# Side-chain changes in a nanobody against an FDX-ACB domain

The target was an FDX-ACB domain-containing protein from Bacteroidota, possibly just one domain of it.

Target sequence: MQRDISFWVNGFVENQEGLWIEHNDFCEIVRELGGDLIESVSVIDRFQKQYKVSLAYRIIYRSNDRTLLNDEINQIQENIRSQISDRFNIELR

Starting nanobody (VHH): QVQLQESGGGLVQPGSSLRLSCAASGFTFSYYPMHWVRQAPGKGPEWVSIITWNGRHTNYATSVKGRFSISRDNPSKTLYLQMNSLRPEDSAVYYCARKIGGVPGDPGDLSKLYRGQGTQVTVSS

Structure prediction before any mutation:
Amino acid sequence: MQRDISFWVNGFVENQEGLWIEHNDFCEIVRELGGDLIESVSVIDRFQKQYKVSLAYRIIYRSNDRTLLNDEINQIQENIRSQISDRFNIELR
Amino acid sequence: QVQLQESGGGLVQPGSSLRLSCAASGFTFSYYPMHWVRQAPGKGPEWVSIITWNGRHTNYATSVKGRFSISRDNPSKTLYLQMNSLRPEDSAVYYCARKIGGVPGDPGDLSKLYRGQGTQVTVSS
Repeated sequence: MQRDISFWVNGFVENQEGLWIEHNDFCEIVRELGGDLIESVSVIDRFQKQYKVSLAYRIIYRSNDRTLLNDEINQIQENIRSQISDRFNIELR
Repeated sequence: QVQLQESGGGLVQPGSSLRLSCAASGFTFSYYPMHWVRQAPGKGPEWVSIITWNGRHTNYATSVKGRFSISRDNPSKTLYLQMNSLRPEDSAVYYCARKIGGVPGDPGDLSKLYRGQGTQVTVSS
């Protein structure tokens, strides 16, 4: 199952690999909240408008042990959205 | 209730150093990026600095880069601003601030921040 999350980053800075300087911290929070259901977390889009950069991340959910329900994944995704809006200097889209 | 209490301001001569402190309570301090903002008499507020929730990354207004250093101590729920090479134009009330969650806004927009009462810094010759 796939869910995307997009947000404006205030004061965007790149790391040495050209990613958002907090990219690794972001991925760590997502995996902490989603546990072993998180297959992948990746940047799928980036664009700039005035002083802000918008990022879009794609989260792939997978379980080898059971079928995932939409409502279950939606709750995890909403918890991720809530936590990242507090943890990072971003504005959800 | 989010509570922020700044301290460490004073009257100093140009070229001096000061260290500001901010005691935080009423929220999980280690969850949030923290800011310093300042406001001089008769002027609009000015964003000064940010530090990430885990302290790994910082940024500064160009007017203070190289002179000011933001830091935090998550166990003691305390934010700091080390101010070196102070200039008369640094005179202001300094506020420790946290973003109000889910509210869009530009950096330095004080209406989007929780802040304390501030601490006065006066740099005069």

All structures and binding outcomes here came from computation, not measurement. Residues are numbered sequentially along each chain, not by an antibody scheme.

## The site

The target offered acidic D25 and D86, basic R87 and nonpolar I29 on helices, I21, E22, F88 and N89 in loops, and I90 and E91 on a strand. Of the nanobody's three binding loops, CDR1 lay against target D86 to F88, CDR2 reached I21, E22, D25, I29, R87 and N89, and CDR3 met the strand.

Each trial changed the best nanobody so far, called the reference, and was compared with it.

## Trial 1: Y31→N/P33→N

In CDR1, Y31 rested against target R87, and P33 against R87 and F88. With asparagine at both positions, predicted affinity fell sharply. No reliable binding pose emerged, so the new contacts were unknown. Losing the rings may have cost packing surface, though neither change was isolated.

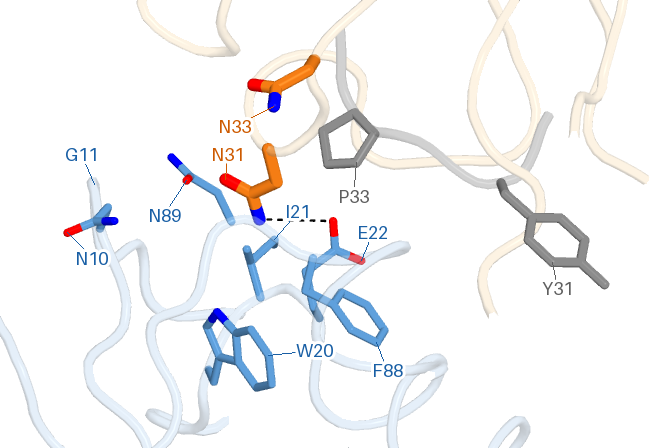
Y31→N/P33→N is shown with target N10, G11, W20, I21, E22, F88 and N89, with old side chains gray, new ones orange and target residues blue. In every panel, a dashed line is a polar contact in that particular model; the description keeps to bonds found in a majority of the models.

## Trial 2: H57→R

H57 in CDR2 lay against target I21 and hydrogen-bonded to its backbone. Arginine brought a large predicted loss, and the nanobody could not be placed with confidence. Despite the acidic target residues nearby, the fit of a compact ring probably mattered more than added positive charge.

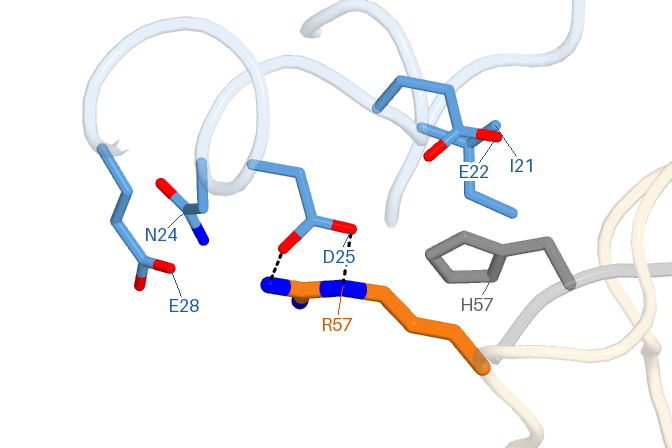
H57→R is shown with target I21, E22, N24, D25 and E28.

## Trial 3: T52→Y/P107→I

T52 in CDR2 sat against target E22, while P107 in CDR3 grazed target N10. Predicted affinity fell when they became tyrosine and isoleucine. The pose was uncertain; tyrosine may have crowded the site, or removing proline may have loosened CDR3.

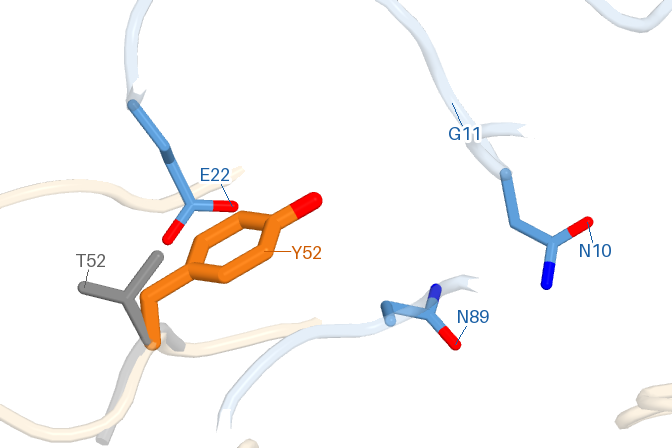
T52→Y is overlaid on the reference pose with target N10, G11, E22 and N89.

## Trial 4: Y31→S/Y32→G

The neighbouring CDR1 tyrosines, which leaned on target R87 and D86 respectively, became serine and glycine. The result was a predicted loss, with no dependable pose. Such small residues plausibly left too little surface against the helix.

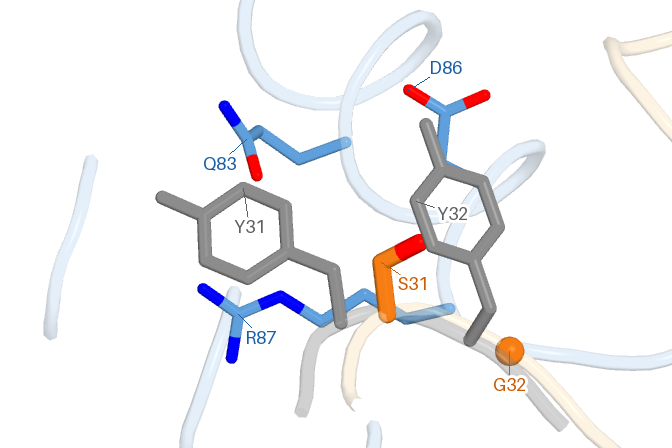
Y31→S/Y32→G is shown with target Q83, D86 and R87.

## Trial 5: W53→K/G101→L

W53 in CDR2 nestled against target I29 and R87, and G101 in CDR3 brushed target D86. Lysine and leucine sent predicted affinity steeply down, leaving the binding geometry unresolved. Lysine would replace a broad aromatic face with a positive charge near R87, a likely penalty, although leucine may have contributed.

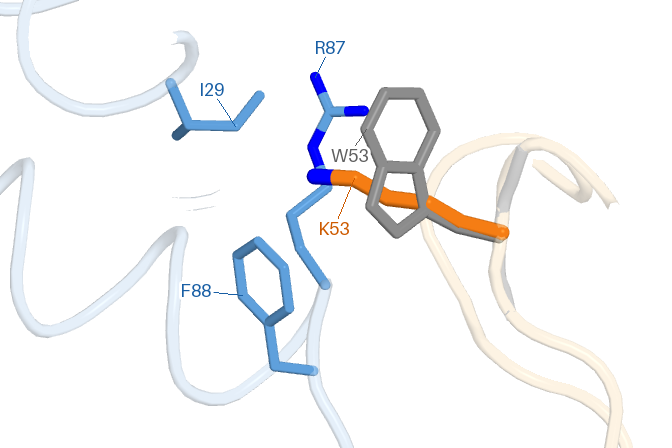
W53→K is overlaid on the reference pose with target I29, R87 and F88.

## Trial 6: P33→S

Binder P33, in contact with target R87 and F88, was changed alone to serine. Predicted affinity fell, and the model gave no trustworthy pose. Proline supplies a nonpolar ring and restrains the backbone, and either property could have helped CDR1 fit.

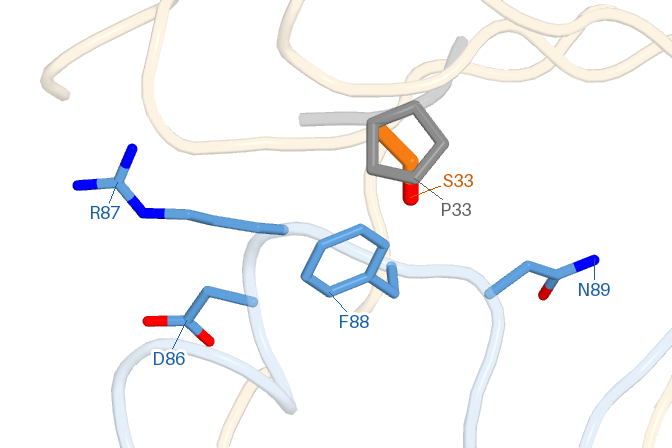
P33→S is shown with target D86, R87, F88 and N89.

## Trial 7: Y31→Q/W53→E

Binder Y31 and W53 both touched target R87, with W53 also covering I29. Glutamine and glutamate produced a large predicted loss and no credible placement. Glutamate could in principle pair with R87, but variants with either charge at position 53 had now fared badly. That suggested a need for nonpolar bulk, though each carried a second change.

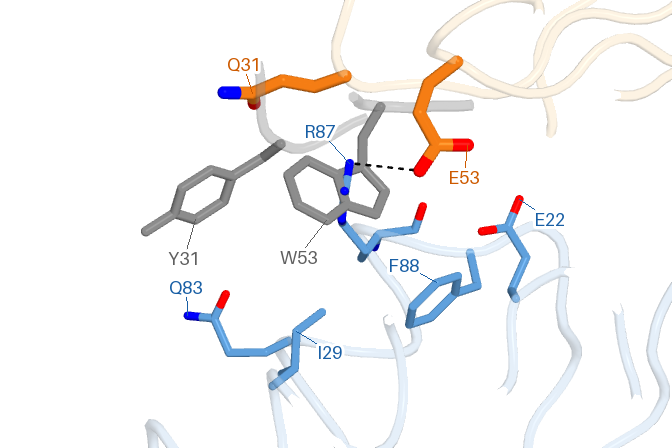
Y31→Q/W53→E is shown with target E22, I29, Q83, R87 and F88.

## Trial 8: N54→G

N54 in CDR2 hydrogen-bonded to target D25. With glycine there, predicted affinity dropped far below the reference's. New contacts could not be assigned, but glycine has no side chain to offer D25 and may also have made the loop too flexible.

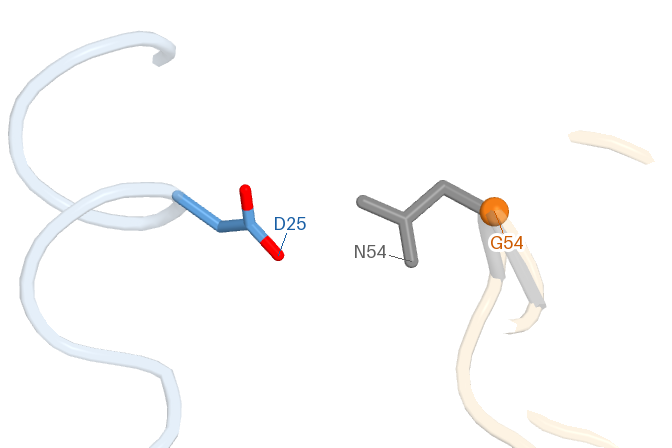
N54→G is overlaid on the reference pose with target D25.

## Trial 9: R56→S/H57→R

In CDR2, R56 formed a salt bridge with target D25, and H57 held target I21. Serine and arginine, which moved the positive charge along by one residue, gave a large predicted loss and an uncertain pose. H57→R had done this alone, so serine's share could not be judged.

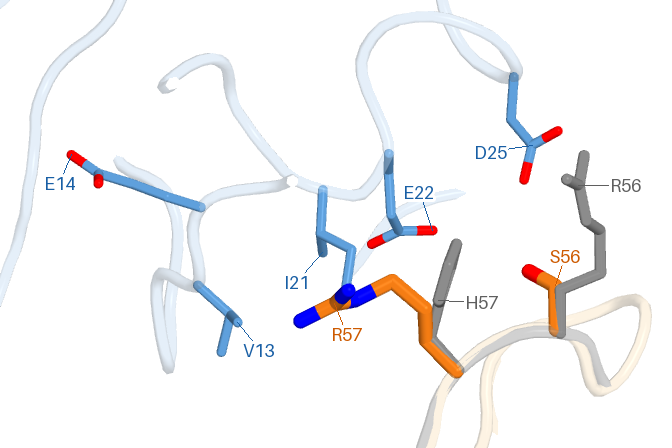
R56→S/H57→R is overlaid on the reference pose with target V13, E14, I21, E22 and D25.

## Trial 10: Y32→W

Binder Y32 lay against target D86. Tryptophan, another aromatic residue, lowered predicted affinity, and the starting design remained the reference. No reliable pose explained why; the larger ring may have fitted poorly, or tyrosine's hydroxyl may have been useful beside the aspartate.

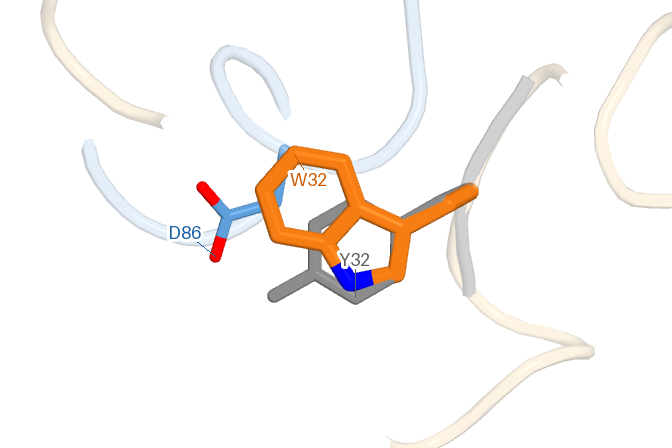
Y32→W is shown with target D86.

## Trial 11: Y31→R

Binder Y31, resting on target R87, became arginine. Predicted affinity rose sharply, and this variant became the reference. R31 kept contact with R87 while also lying against target D86 and forming a salt bridge with it. Arginine probably suited the spot because its long chain could pack while its charged tip reached the acid.

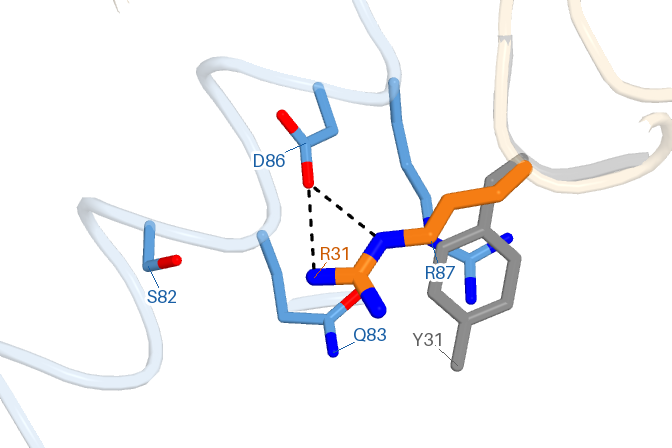
Y31→R is shown with target S82, Q83, D86 and R87.

## Trial 12: P104→G/G105→V

In the new reference's CDR3, P104 pressed on target E91 and G105 skimmed target N10. Glycine and valine yielded a predicted gain, and both were carried forward. G104 only brushed target N10, N89, I90 and E91, but V105 made a backbone hydrogen bond to target N89. The loop may have settled into a more useful shape, though neither change could be credited alone.

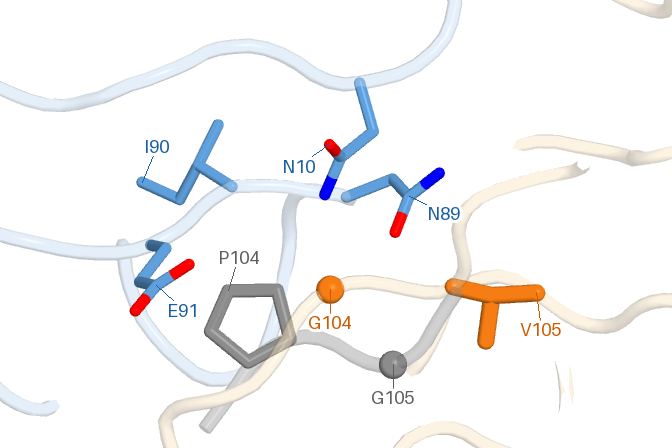
P104→G/G105→V is shown with target N10, N89, I90 and E91.

## Trial 13: R31→H/P107→L

Binder R31 touched target R87 and paired with D86, whereas P107 had no lasting target contact. With histidine and leucine, predicted affinity fell. H31 lay against R87 and hydrogen-bonded to it, without the D86 salt bridge, and L107 found no steady partner. Either the missing charge pair or an altered CDR3 backbone could have been responsible.

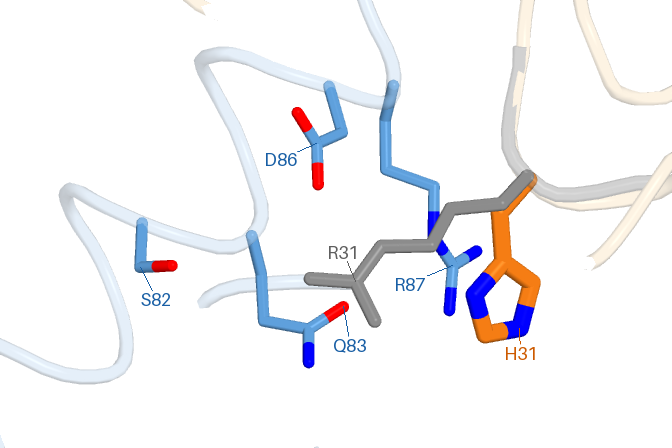
R31→H is shown with target S82, Q83, D86 and R87.

## Trial 14: R56→Q/G108→A

Binder R56 was salt-bridged to target D25, while G108 in CDR3 made no consistent contact. A predicted loss followed their replacement by glutamine and alanine. Q56 had no stable hold on the target, and A108 merely grazed target N10. The lost salt bridge seemed the likelier cause, although the changes were not separated.

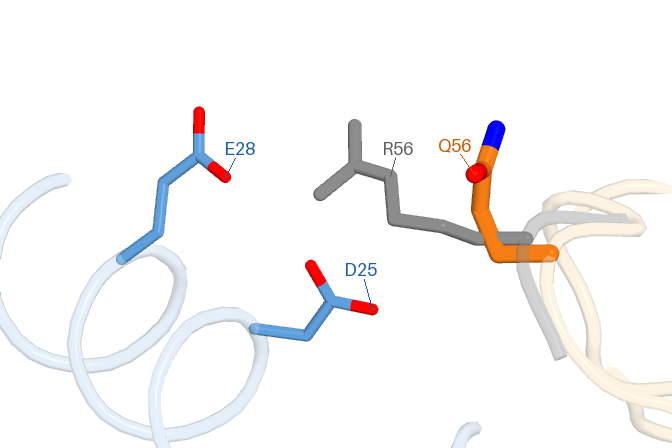
R56→Q is shown with target D25 and E28.

## Trial 15: R31→H/V103→S

Histidine replaced binder R31, the partner of target D86 and R87, and serine replaced CDR3's V103, which lightly touched target I90. Predicted affinity held about level, and the reference was retained. H31 rested on R87 and hydrogen-bonded to it, including backbone to backbone, while S103 still only skimmed I90.

Those bonds may have offset the missing salt bridge, or serine may have helped indirectly. Either way, histidine alone could not safely be blamed for trial 13.

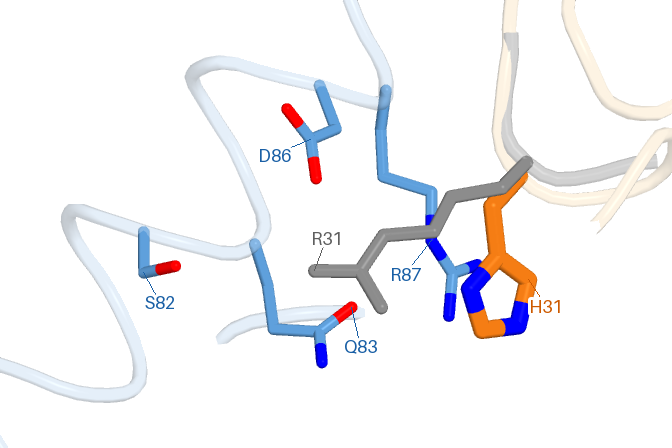
R31→H is shown beside target S82, Q83, D86 and R87.

## Trial 16: V103→A/V105→T

In CDR3, V103 brushed target I90 and V105 made a backbone hydrogen bond to target N89. Alanine and threonine led to a predicted loss. A103 just reached target E91, and T105 had no persistent contact. Threonine resembles valine in shape and can make the same backbone bonds, so its polarity, or the smaller residue at 103, may have shifted the loop.

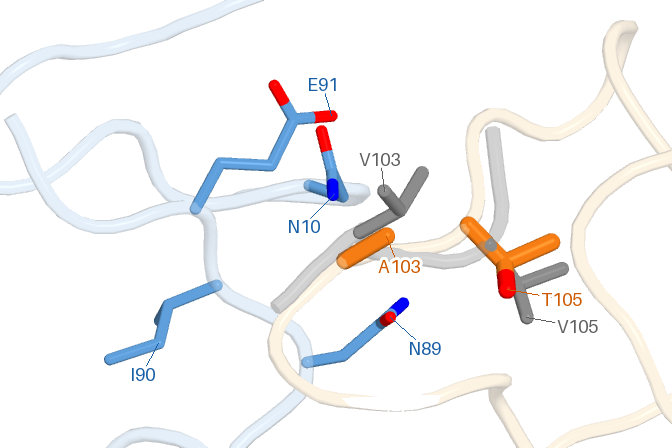
V103→A/V105→T is shown with target N10, N89, I90 and E91.

## Trial 17: G101→S/G104→P

These CDR3 glycines made only glancing contact, G101 with target S85 and G104 with target N10, N89, I90 and E91. With serine at 101 and proline back at 104, predicted affinity rose, and both changes were kept. S101 hydrogen-bonded to target D86, while P104 packed against the residues glycine had skimmed.

Added contact and a stiffer loop could both have helped, but the changes were not tested separately. The result also hinted that trial 12's predicted gain had not required glycine at 104.

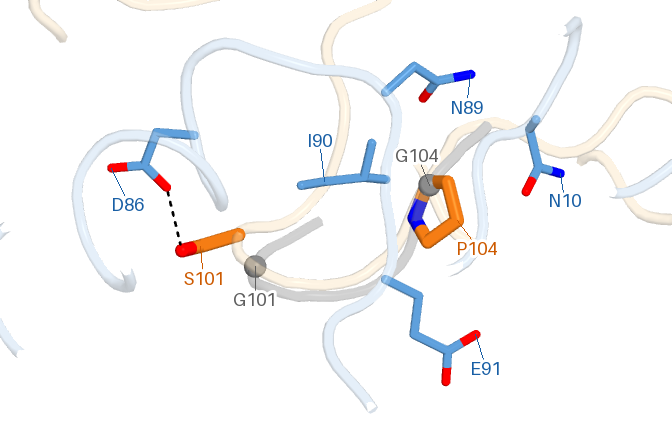
G101→S/G104→P is shown with target N10, D86, N89, I90 and E91.

## The resulting design: Y31→R/G101→S/G105→V

Trial 17 gave the best design overall, with a large predicted gain over the start and a confidently modelled interface.

Final nanobody: QVQLQESGGGLVQPGSSLRLSCAASGFTFSRYPMHWVRQAPGKGPEWVSIITWNGRHTNYATSVKGRFSISRDNPSKTLYLQMNSLRPEDSAVYYCARKISGVPVDPGDLSKLYRGQGTQVTVSS

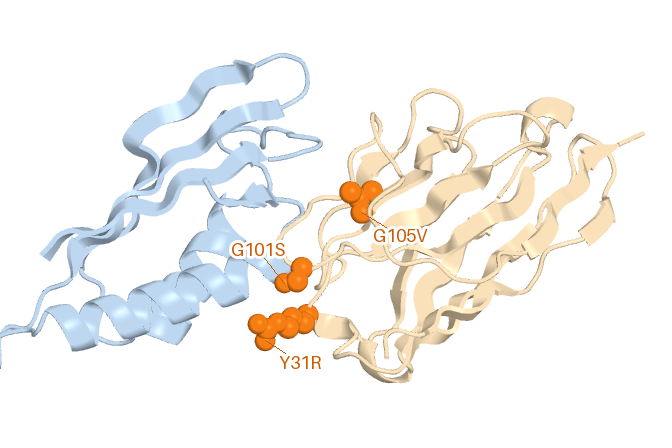
The whole final complex is shown with the target pale blue, the binder pale orange and the side chains of Y31→R/G101→S/G105→V as orange spheres.

## What this target wants from a binder

Around target D86, the predictions favored positive charge and hydrogen-bond donors. Binder R31 supplied a salt bridge and was the only change to give a predicted gain on its own, while Y32 and S101 supplied hydrogen bonds. Beside target R87, they favored rings: binder P33 and W53, the latter also covering target I29.

In CDR2, they favored N54 as a polar partner for target D25, and positive R56, which bridged to target D25 and E28 in the final model. They also favored compact H57 against target I21. Small T52 remained against target E22, and nonpolar I50 against target N89.

In CDR3, the favored design set P104's ring against target N10 and N89 to E91, with V105 making a backbone bond to N89. Binder K99 hydrogen-bonded to the backbones of target S85, F88 and I90, and binder D106 to target Y51, though neither was varied.

The predictions argued most directly against P33→S, Y32→W, N54→G and H57→R, each unfavorable alone. Less certainly, because the evidence came from paired changes, they disfavored stripping the CDR1 side chains, adding bulk at binder position 52, placing a charge at 53, removing the charge at 56 or making 105 polar.